Mutating an antibody Fv against an alpha/beta hydrolase

The target is an alpha/beta hydrolase from Bacteria candidate phyla, possibly one domain of it: MKSIIIIHGIGGYAGIHWQGWLADELEKLDYNVLMPEMPEADNPDRSEWLSTIKNLLKNVELKDLIIVGHSLGVTTALDFIEQSDQRINGLVSVSGFAEDYGAELNGEFLKQKNLDFKKIRDNLSWLQYYMEMTIPMLPKKP

The starting antibody Fv is: VH: QVQLQESGPGLVAPSQSLSITCTVSGFFLTDFRVNWVRQPPGKGLEWLGMISYTGTEYYNSALKSRLSISKDNSKSQVFLKMNSLHTDDTARYYCARGEDGPIDYWGQGTTVTVSS VL: DIVLTQSPASLSASVGETVTITCRASGNVLVKLAWYQQKQGKSPQLLVYYTDMLEDGVPSRFSGSGSGTQYSLKINSLQPDDFGSYYCQHENKISTFGGGTKLEIK

Backbone model:
């Protein structure tokens, strides 16, 4: 079974705007979609978010897993992939590494944390990057 | 402040149709799913169907031929219709909000009695 | 549609005891299993989703566990407010509920 986890960002919630639409479309294609409510979204703790998805994904087949992250959700995804002893299929990063405005706040915190990107690359089959404004450009929900 | 409120007919004759309106507040129907669940007196919960964020409908397979769910996003209303009623359809009917999994807010339900 | 079989159907226990309610699925539910509490005359309330994630405001004496087709809800140190009915649910686009477990004071 192909699984996709969608991780919202700081101040978000499960299913916010394009994430709910994406979940609905993926379910039509018979993906197993996971879209957890991350703890303390207005005052997040990086290690608590990581622990949340580690627990959720402990019985999920990681080689078929696609992770979709928004903002801080991308940071959590990268933490998970770095620490994984199994390879994850792919990562979709939405506004996690945007360079158009220098570093986003999430990106600045990511750069201040030690991530082993070589290990992350070795644990991924593919990575796709999007700016948030390209996804909202499609008129799905007002 | 999230609320869901069911409004239905109360008493309906067998073979007739049931229509229930769920009026929601505190959230947009484009951001959440709405489930319909019923509970016969003294019995357990039975999931009837769901209408998704984009209006896609899913139904309990055993009841699908008799059920129709629709919504009006601008009026914050979700509608349940059930045809060809039997006395076994006597139950409390709930509408309930969900995300991509759990049902986090329930209406208080409305009782529908199917009797001649 | 996935069929969920709860056991026991009925359970008597005393305040302070620990109880476990089980839910068996007819197929793999891929961690998407929730638990609800319903007190008599009230609407159901979410306790646990995604197998073991506690809903906000739910006491930590409630815990969920399981994988594949076998899931459990454990209630430690029963309180008077915990008596009522409990239901498992497959958290799917086409969903189902278990038959319920009535928890009564002994």
């Amino acid at each position: 079974m192909k699984s996709i986890i969608i991780i919202h960002g700081i101040g978000g919630y499960a299913g916010i705007h394009w994430q709910g639409w994406l979940a609905d479309e993926l379910e039509k294609l018979d993906y197993n979609v996971l879209m957890p409510e991350m703890p303390e979204a207005d005052n997040p703790d990086r290690s608590e978010w990581l622990s949340t998805i580690k627990n959720l994904l402990k019985n999920v087949e990681l080689k078929d897993l696609i992770i979709v992250g928004h903002s801080l959700g991308v940071t959590t995804a990268l933490d998970f992939i770095e620490q994984s002893d199994q390879r994850i299929n792919g990562l979709v990063s939405v506004s996690g590494f945007a360079e158009d405005y220098g570093a986003e706040l999430n990106g600045e915190f990511l750069k201040q944390k030690n991530l082993d990107f070589k290990k992350i690359r070795d644990n991924l089959s593919w990575l796709q990057y999007y700016m948030e404004m390209t996804i909202p450009m499609l008129p799905k929900k007002p | 402040q999230v609320q869901l409120q069911e409004s239905g007919p109360g008493l309906v004759a067998p073979s007739q149709s049931l229509s229930i309106t769920c009026t929601v507040s505190g959230f947009f129907l484009t951001d959440f799913r709405v489930n319909w669940v019923r509970q016969p007196p003294g019995k357990g919960l039975e999931w009837l169907g769901m209408i998704s964020y984009t209006g896609t409908e899913y139904y309990n397979s055993a009841l699908k031929s008799r059920l129709s769910i629709s919504k009006d996003n601008s009026k914050s209303q979700v509608f349940l219709k059930m045809n060809s009623l039997h006395t076994d359809d006597t139950a409390r009917y709930y509408c309930a909000r969900g995300e991509d999994g759990p049902i986090d807010y329930w209406g208080q339900g409305t009782t529908v009695t199917v009797s001649s | 549609d996935i069929v969920l079989t709860q056991s026991p159907a009925s359970l008597s226990a005393s305040v302070g005891e620990t109880v476990t309610i089980t839910c068996r699925a007819s197929g793999n539910v891929l961690v998407k299993l929730a638990w609800y509490q319903q007190k008599q005359g009230k609407s159901p309330q979410l306790l646990v989703y995604y197998t073991d994630m506690l809903e906000d405001g739910v006491p930590s004496r409630f815990s969920g566990s399981g994988s594949g087709t076998q899931y459990s809800l454990k209630i430690n140190s029963l309180q008077p407010d915990d008596f009522g009915s409990y239901y498992c649910q497959h958290e799917n686009k086409i969903s189902t509920f278990g038959g319920g477990t009535k928890l009564e004071i002994k």

Antibody residues carry H: for the heavy chain or L: for the light chain, and target residues have no prefix. Numbering runs sequentially along each chain, not by an antibody scheme. Every structure here, and every gain, loss or lack of change, is a computational estimate and not a measurement.

The site includes a loop bearing Y13 and A14, a helix bearing D24, E27 and K28, and a largely nonpolar stretch from V33 to P36 that leads to E37. A second helix adds N55, L56 and K58. Each step makes one mutation in the parent, the best design so far.

Step 1. What does H:F32Y do in CDR-H1?

Prediction: The mutation is neutral. Phenylalanine rests against Y13 and so does tyrosine, whose hydroxyl finds no partner on the target. Elsewhere H:D100 gains a hydrogen bond to the M35 backbone, with no evident benefit. The starting design remains the parent.

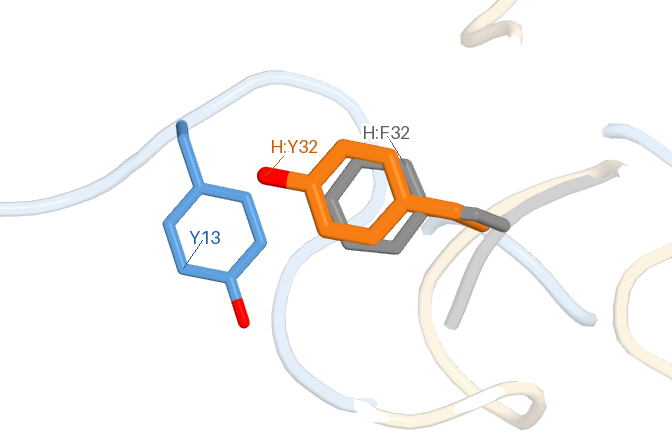
H:F32Y beside Y13, with the old side chain gray, the new one orange and target residues blue. Dashes in these pictures mark polar contacts in a single prediction; the discussion ignores those that don't recur across predictions.

Step 2. What happens with H:P102R in CDR-H3?

Prediction: Computed binding goes up. Proline makes no lasting contact with the target, whereas the long, positive arginine forms a salt bridge with E37. L:Y49 also gains a hydrogen bond to the E37 backbone, and H:D31 settles against Y13. Pairing with the acid plausibly outweighs the losses: H:D100 leaves V33 and M35, and L:K32 gives up its salt bridge with E27. H:P102R is carried forward.

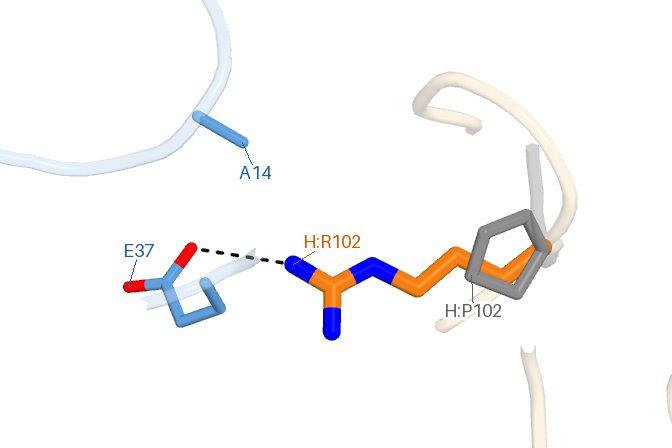
H:P102R with A14 and E37.

Step 3. How does H:T54H fare in CDR-H2?

Prediction: It is predicted to impair binding. Threonine lies against W21 and D24, and hydrogen bonds to D24 through both backbone and side chain. Histidine keeps the W21 contact and the backbone bond but loses the rest. A small hydroxyl seems better placed for this carboxylate than a bulky ring, and H:T54 stays.

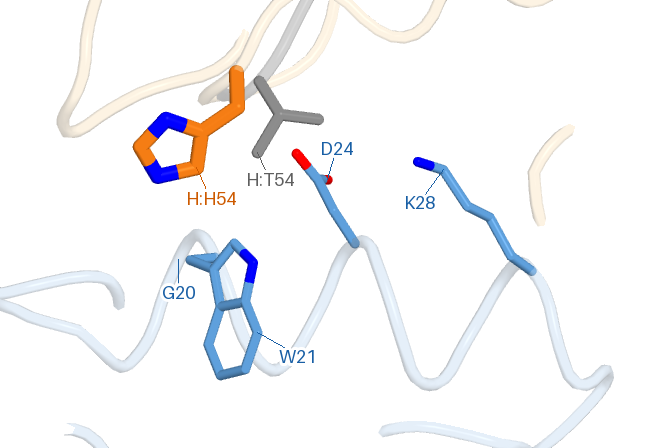
H:T54H with G20, W21, D24 and K28.

Step 4. What about L:K93N in CDR-L3?

Prediction: The mutation is predicted to be strongly deleterious. Lysine runs alongside E27 and forms a salt bridge with D30. With asparagine, the complex cannot be modelled reliably, so its contacts are unknown. A shorter, uncharged side chain could not make that salt bridge, which may explain the result. The parent keeps L:K93.

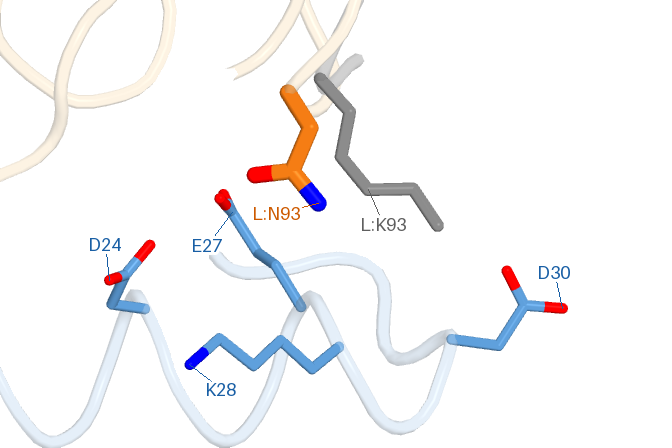
L:K93N with D24, E27, K28 and D30.

Step 5. What follows from H:E99Q in CDR-H3?

Prediction: Predicted affinity increases. Glutamate only touches A14. Glutamine keeps that contact, hydrogen bonds to the A14 backbone and reaches M35. H:R102 gains a bond to the M35 backbone and H:D31 meets G15, although H:T56 loses its bond to K28. The amide is similar in size to the acid but can donate a hydrogen bond, and it removes a negative charge that lay near E37 in the starting design. H:E99Q joins the parent.

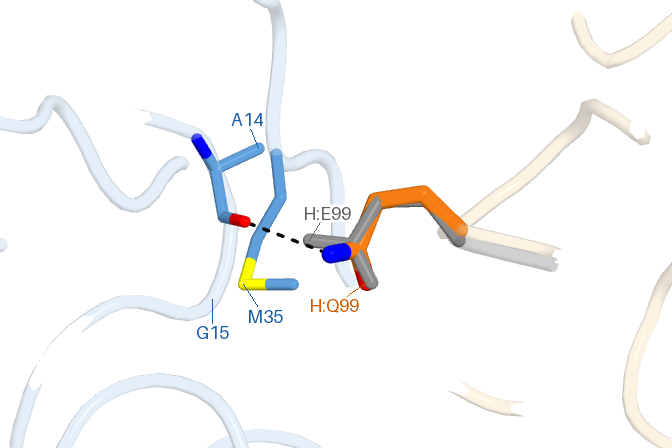
H:E99Q with A14, G15 and M35.

Step 6. How does the complex respond to L:Y50L in CDR-L2?

Prediction: Computed binding goes down. Tyrosine spreads across L34, M35, P36 and L56 and hydrogen bonds to the M35 backbone. Leucine retains only P36 and L56, and H:Q99 also loses touch with M35. New contacts elsewhere, including L:V31 with L34, do not compensate. Being nonpolar is apparently not enough for this patch, and the tyrosine stays.

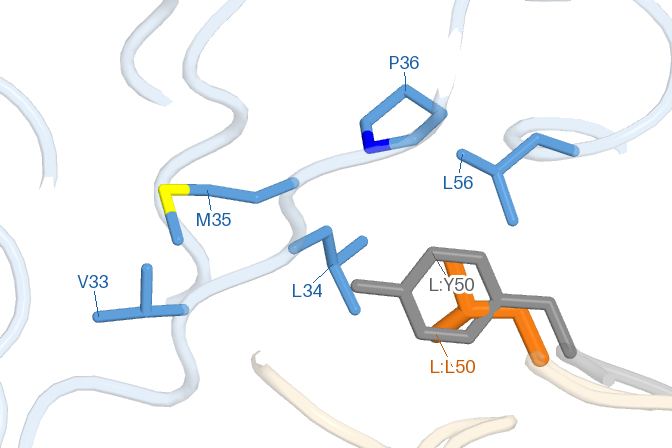
L:Y50L with V33, L34, M35, P36 and L56.

Step 7. What is the effect of H:Q99K in CDR-H3?

Prediction: Predicted affinity is essentially unchanged. Lysine still touches A14 and forms a salt bridge with E37, but gives up the A14 backbone bond and the M35 contact. This looks like an even trade. Since glutamine beats glutamate and lysine matches glutamine, shedding the negative charge may be what matters most here. The parent keeps H:Q99.

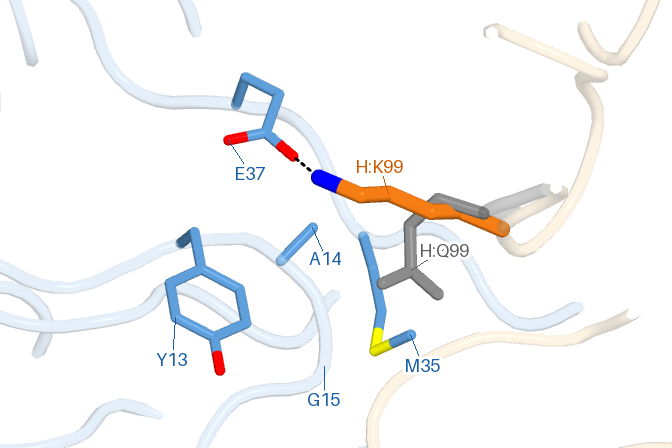
H:Q99K with Y13, A14, G15, M35 and E37.

Step 8. What does L:Y50A do in CDR-L2?

Prediction: Computed binding falls sharply. Alanine only grazes L56, so nearly everything the ring and hydroxyl provided is gone. H:D100 picks up contacts with L34 and M35, while H:Q99 loses M35 and L:M53 loses P36. The order of tyrosine, then leucine, then alanine suggests that coverage of this nonpolar surface counts, perhaps helped by the hydrogen bond. L:Y50 is retained.

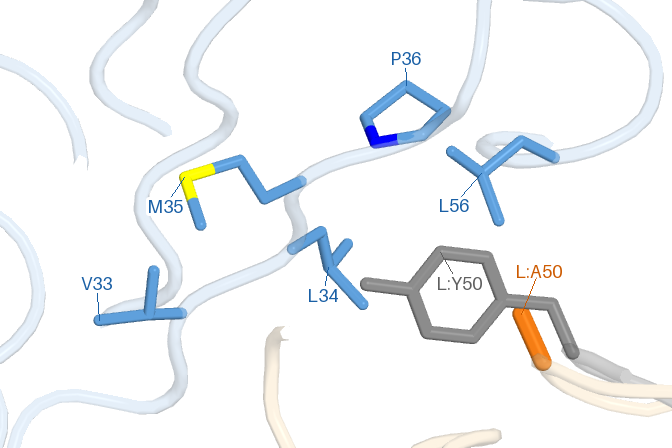
L:Y50A with V33, L34, M35, P36 and L56.

Step 9. What comes of H:R33H in CDR-H1?

Prediction: Predicted affinity decreases greatly. Arginine forms salt bridges with D24 and E27, neighbors on one face of the helix. Histidine, shorter and mostly uncharged, scarcely reaches D24. H:D31 also loses its hold on Y13 and G15, and a restored salt bridge from L:K32 to E27 does not rescue the design. This acidic pair seems to need a long, positive partner, so H:R33 stays.

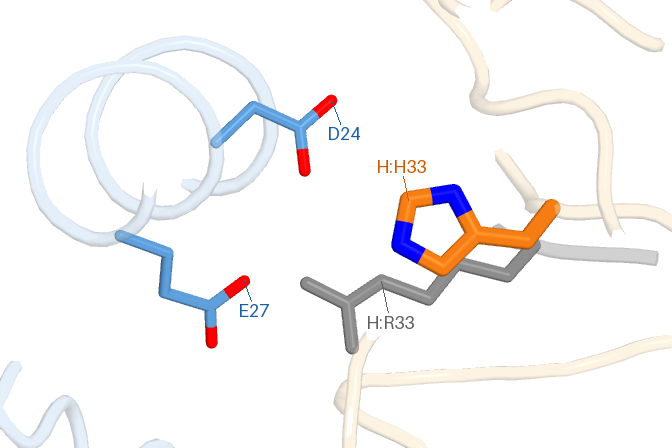
H:R33H with D24 and E27.

Step 10. How does H:R102L fare in CDR-H3?

Prediction: It is predicted to be deleterious. Arginine bonds to the M35 backbone and pairs with E37, while leucine, like the original proline, makes no persistent contact. The bond from L:Y49 to E37 disappears too. This supports reading the earlier gain as a product of arginine's reach and polar contacts, more than of removing proline. The parent keeps H:R102.

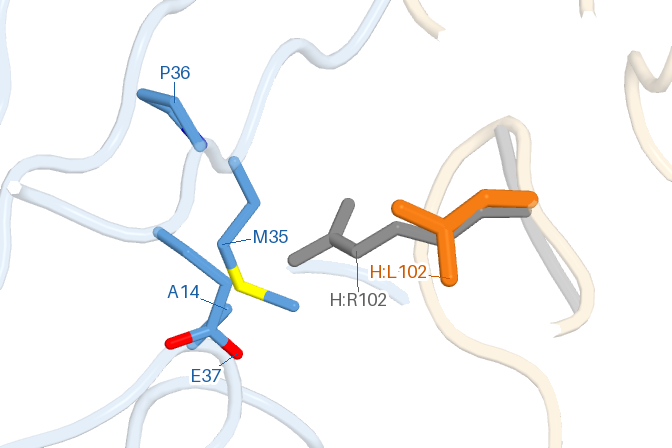
H:R102L with A14, M35, P36 and E37.

Step 11. What happens with H:D100V in CDR-H3?

Prediction: The mutation is predicted to improve binding. Aspartate holds a negative charge close to E27, whereas valine nestles against V33 and M35. Relief of repulsion and better nonpolar contact probably both help, though this step cannot separate them. H:T56 regains its bond to K28 and L:M53 meets L56, but L:E91 now lies near the like-charged E27. H:D100V is carried forward.

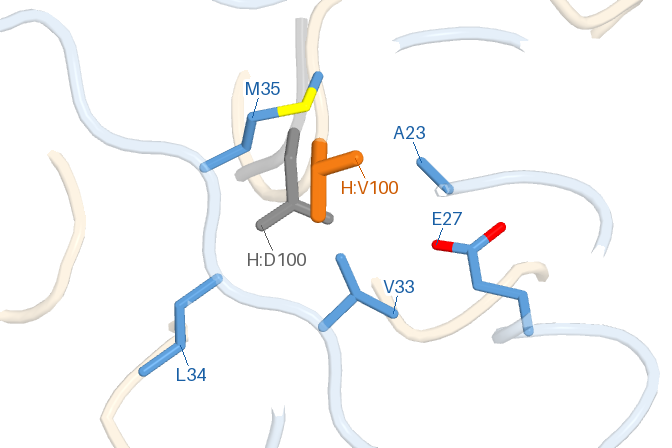
H:D100V with A23, E27, V33, L34 and M35.

Step 12. What about H:F28W in CDR-H1?

Prediction: The effect on computed binding is neutral. Both rings merely brush Y13, and H:Q99 loses its M35 contact without evident cost. Extra aromatic surface seems to add little at the rim of the interface. The parent is unchanged.

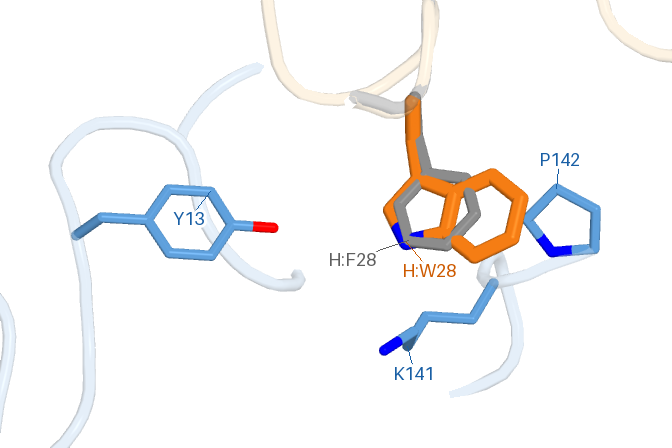
H:F28W with Y13, K141 and P142.

Step 13. What does H:F32Y do in the present parent?

Prediction: It is again predicted to be neutral. Either ring lies against Y13, and no other contact changes. The same answer in both backgrounds suggests that the hydroxyl has nothing to contribute here. H:F32 stays.

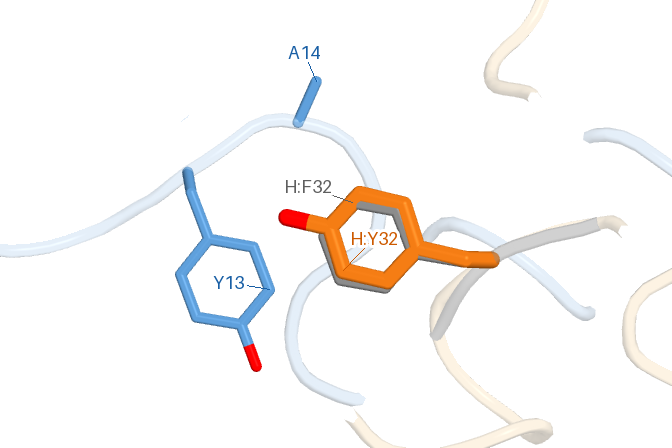
H:F32Y with Y13 and A14.

Step 14. What is the effect of L:Y49G, in the framework next to CDR-L2?

Prediction: Computed binding holds about level. Tyrosine hydrogen bonds to the E37 backbone, and glycine makes no lasting contact. H:Q99 also loses M35, and L:M53 loses L56. The contacts do not explain why these losses cost so little, but a modelled hydrogen bond is evidently not always an important one. The parent keeps L:Y49.

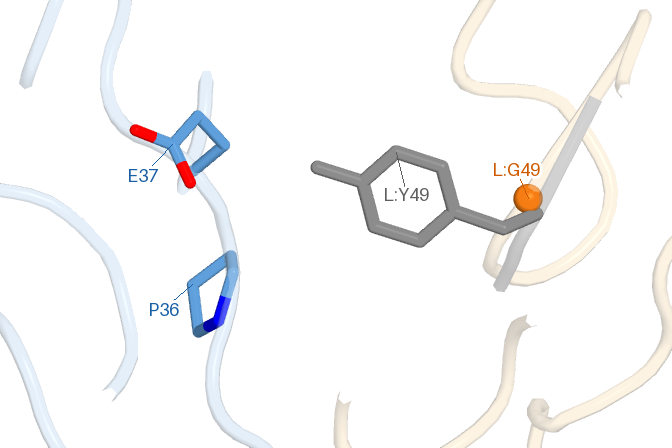
L:Y49G with P36 and E37.

Step 15. And L:Y49K at the same position?

Prediction: Predicted affinity hardly moves. Lysine loses the backbone bond and only skims E37, forming no salt bridge, while the contacts of H:Q99 with M35 and L:M53 with P36 lapse. With tyrosine, glycine and lysine all comparable, this position appears to contribute little. The parent stands.

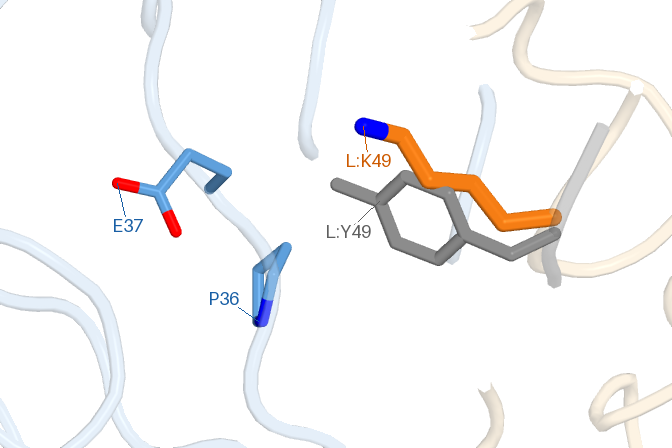
L:Y49K with P36 and E37.

The best design overall carries H:E99Q, H:D100V and H:P102R, all in CDR-H3. It is predicted to bind far better than the starting design, and its interface is modelled with confidence.

Its sequence is: VH: QVQLQESGPGLVAPSQSLSITCTVSGFFLTDFRVNWVRQPPGKGLEWLGMISYTGTEYYNSALKSRLSISKDNSKSQVFLKMNSLHTDDTARYYCARGQVGRIDYWGQGTTVTVSS VL: DIVLTQSPASLSASVGETVTITCRASGNVLVKLAWYQQKQGKSPQLLVYYTDMLEDGVPSRFSGSGSGTQYSLKINSLQPDDFGSYYCQHENKISTFGGGTKLEIK

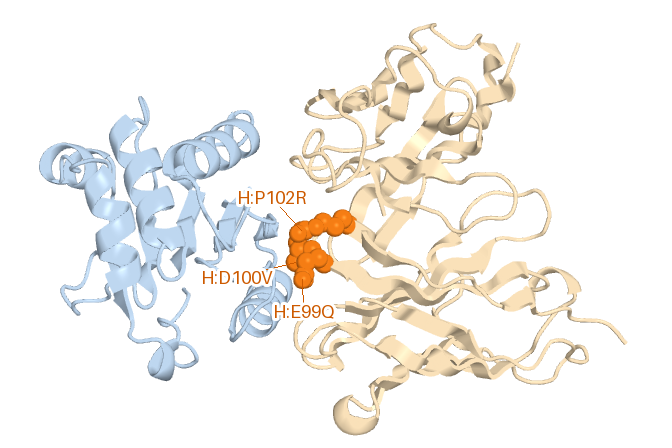
The whole final complex, with the target pale blue, the antibody pale orange and the side chains that differ from the start as orange spheres.

So what does this target want from a binder? The predictions favor long, positive side chains that actually reach its acids: H:R33 for D24 and E27, L:K93 for D30, and H:R102 for E37. They favor a small hydroxyl at H:54 beside D24 and a broad tyrosine at L:50 over L34, M35, P36 and L56. In CDR-H3, a nonpolar valine at H:100 suits V33 and M35, and either glutamine or lysine serves at H:99.

The predictions argue against acids at H:99 and H:100, against replacing those positive side chains with shorter, uncharged ones, and against a bulky ring at H:54 or a smaller residue at L:50. H:28, H:32 and L:49 tolerate the substitutions tried, with no predicted gain from any of them.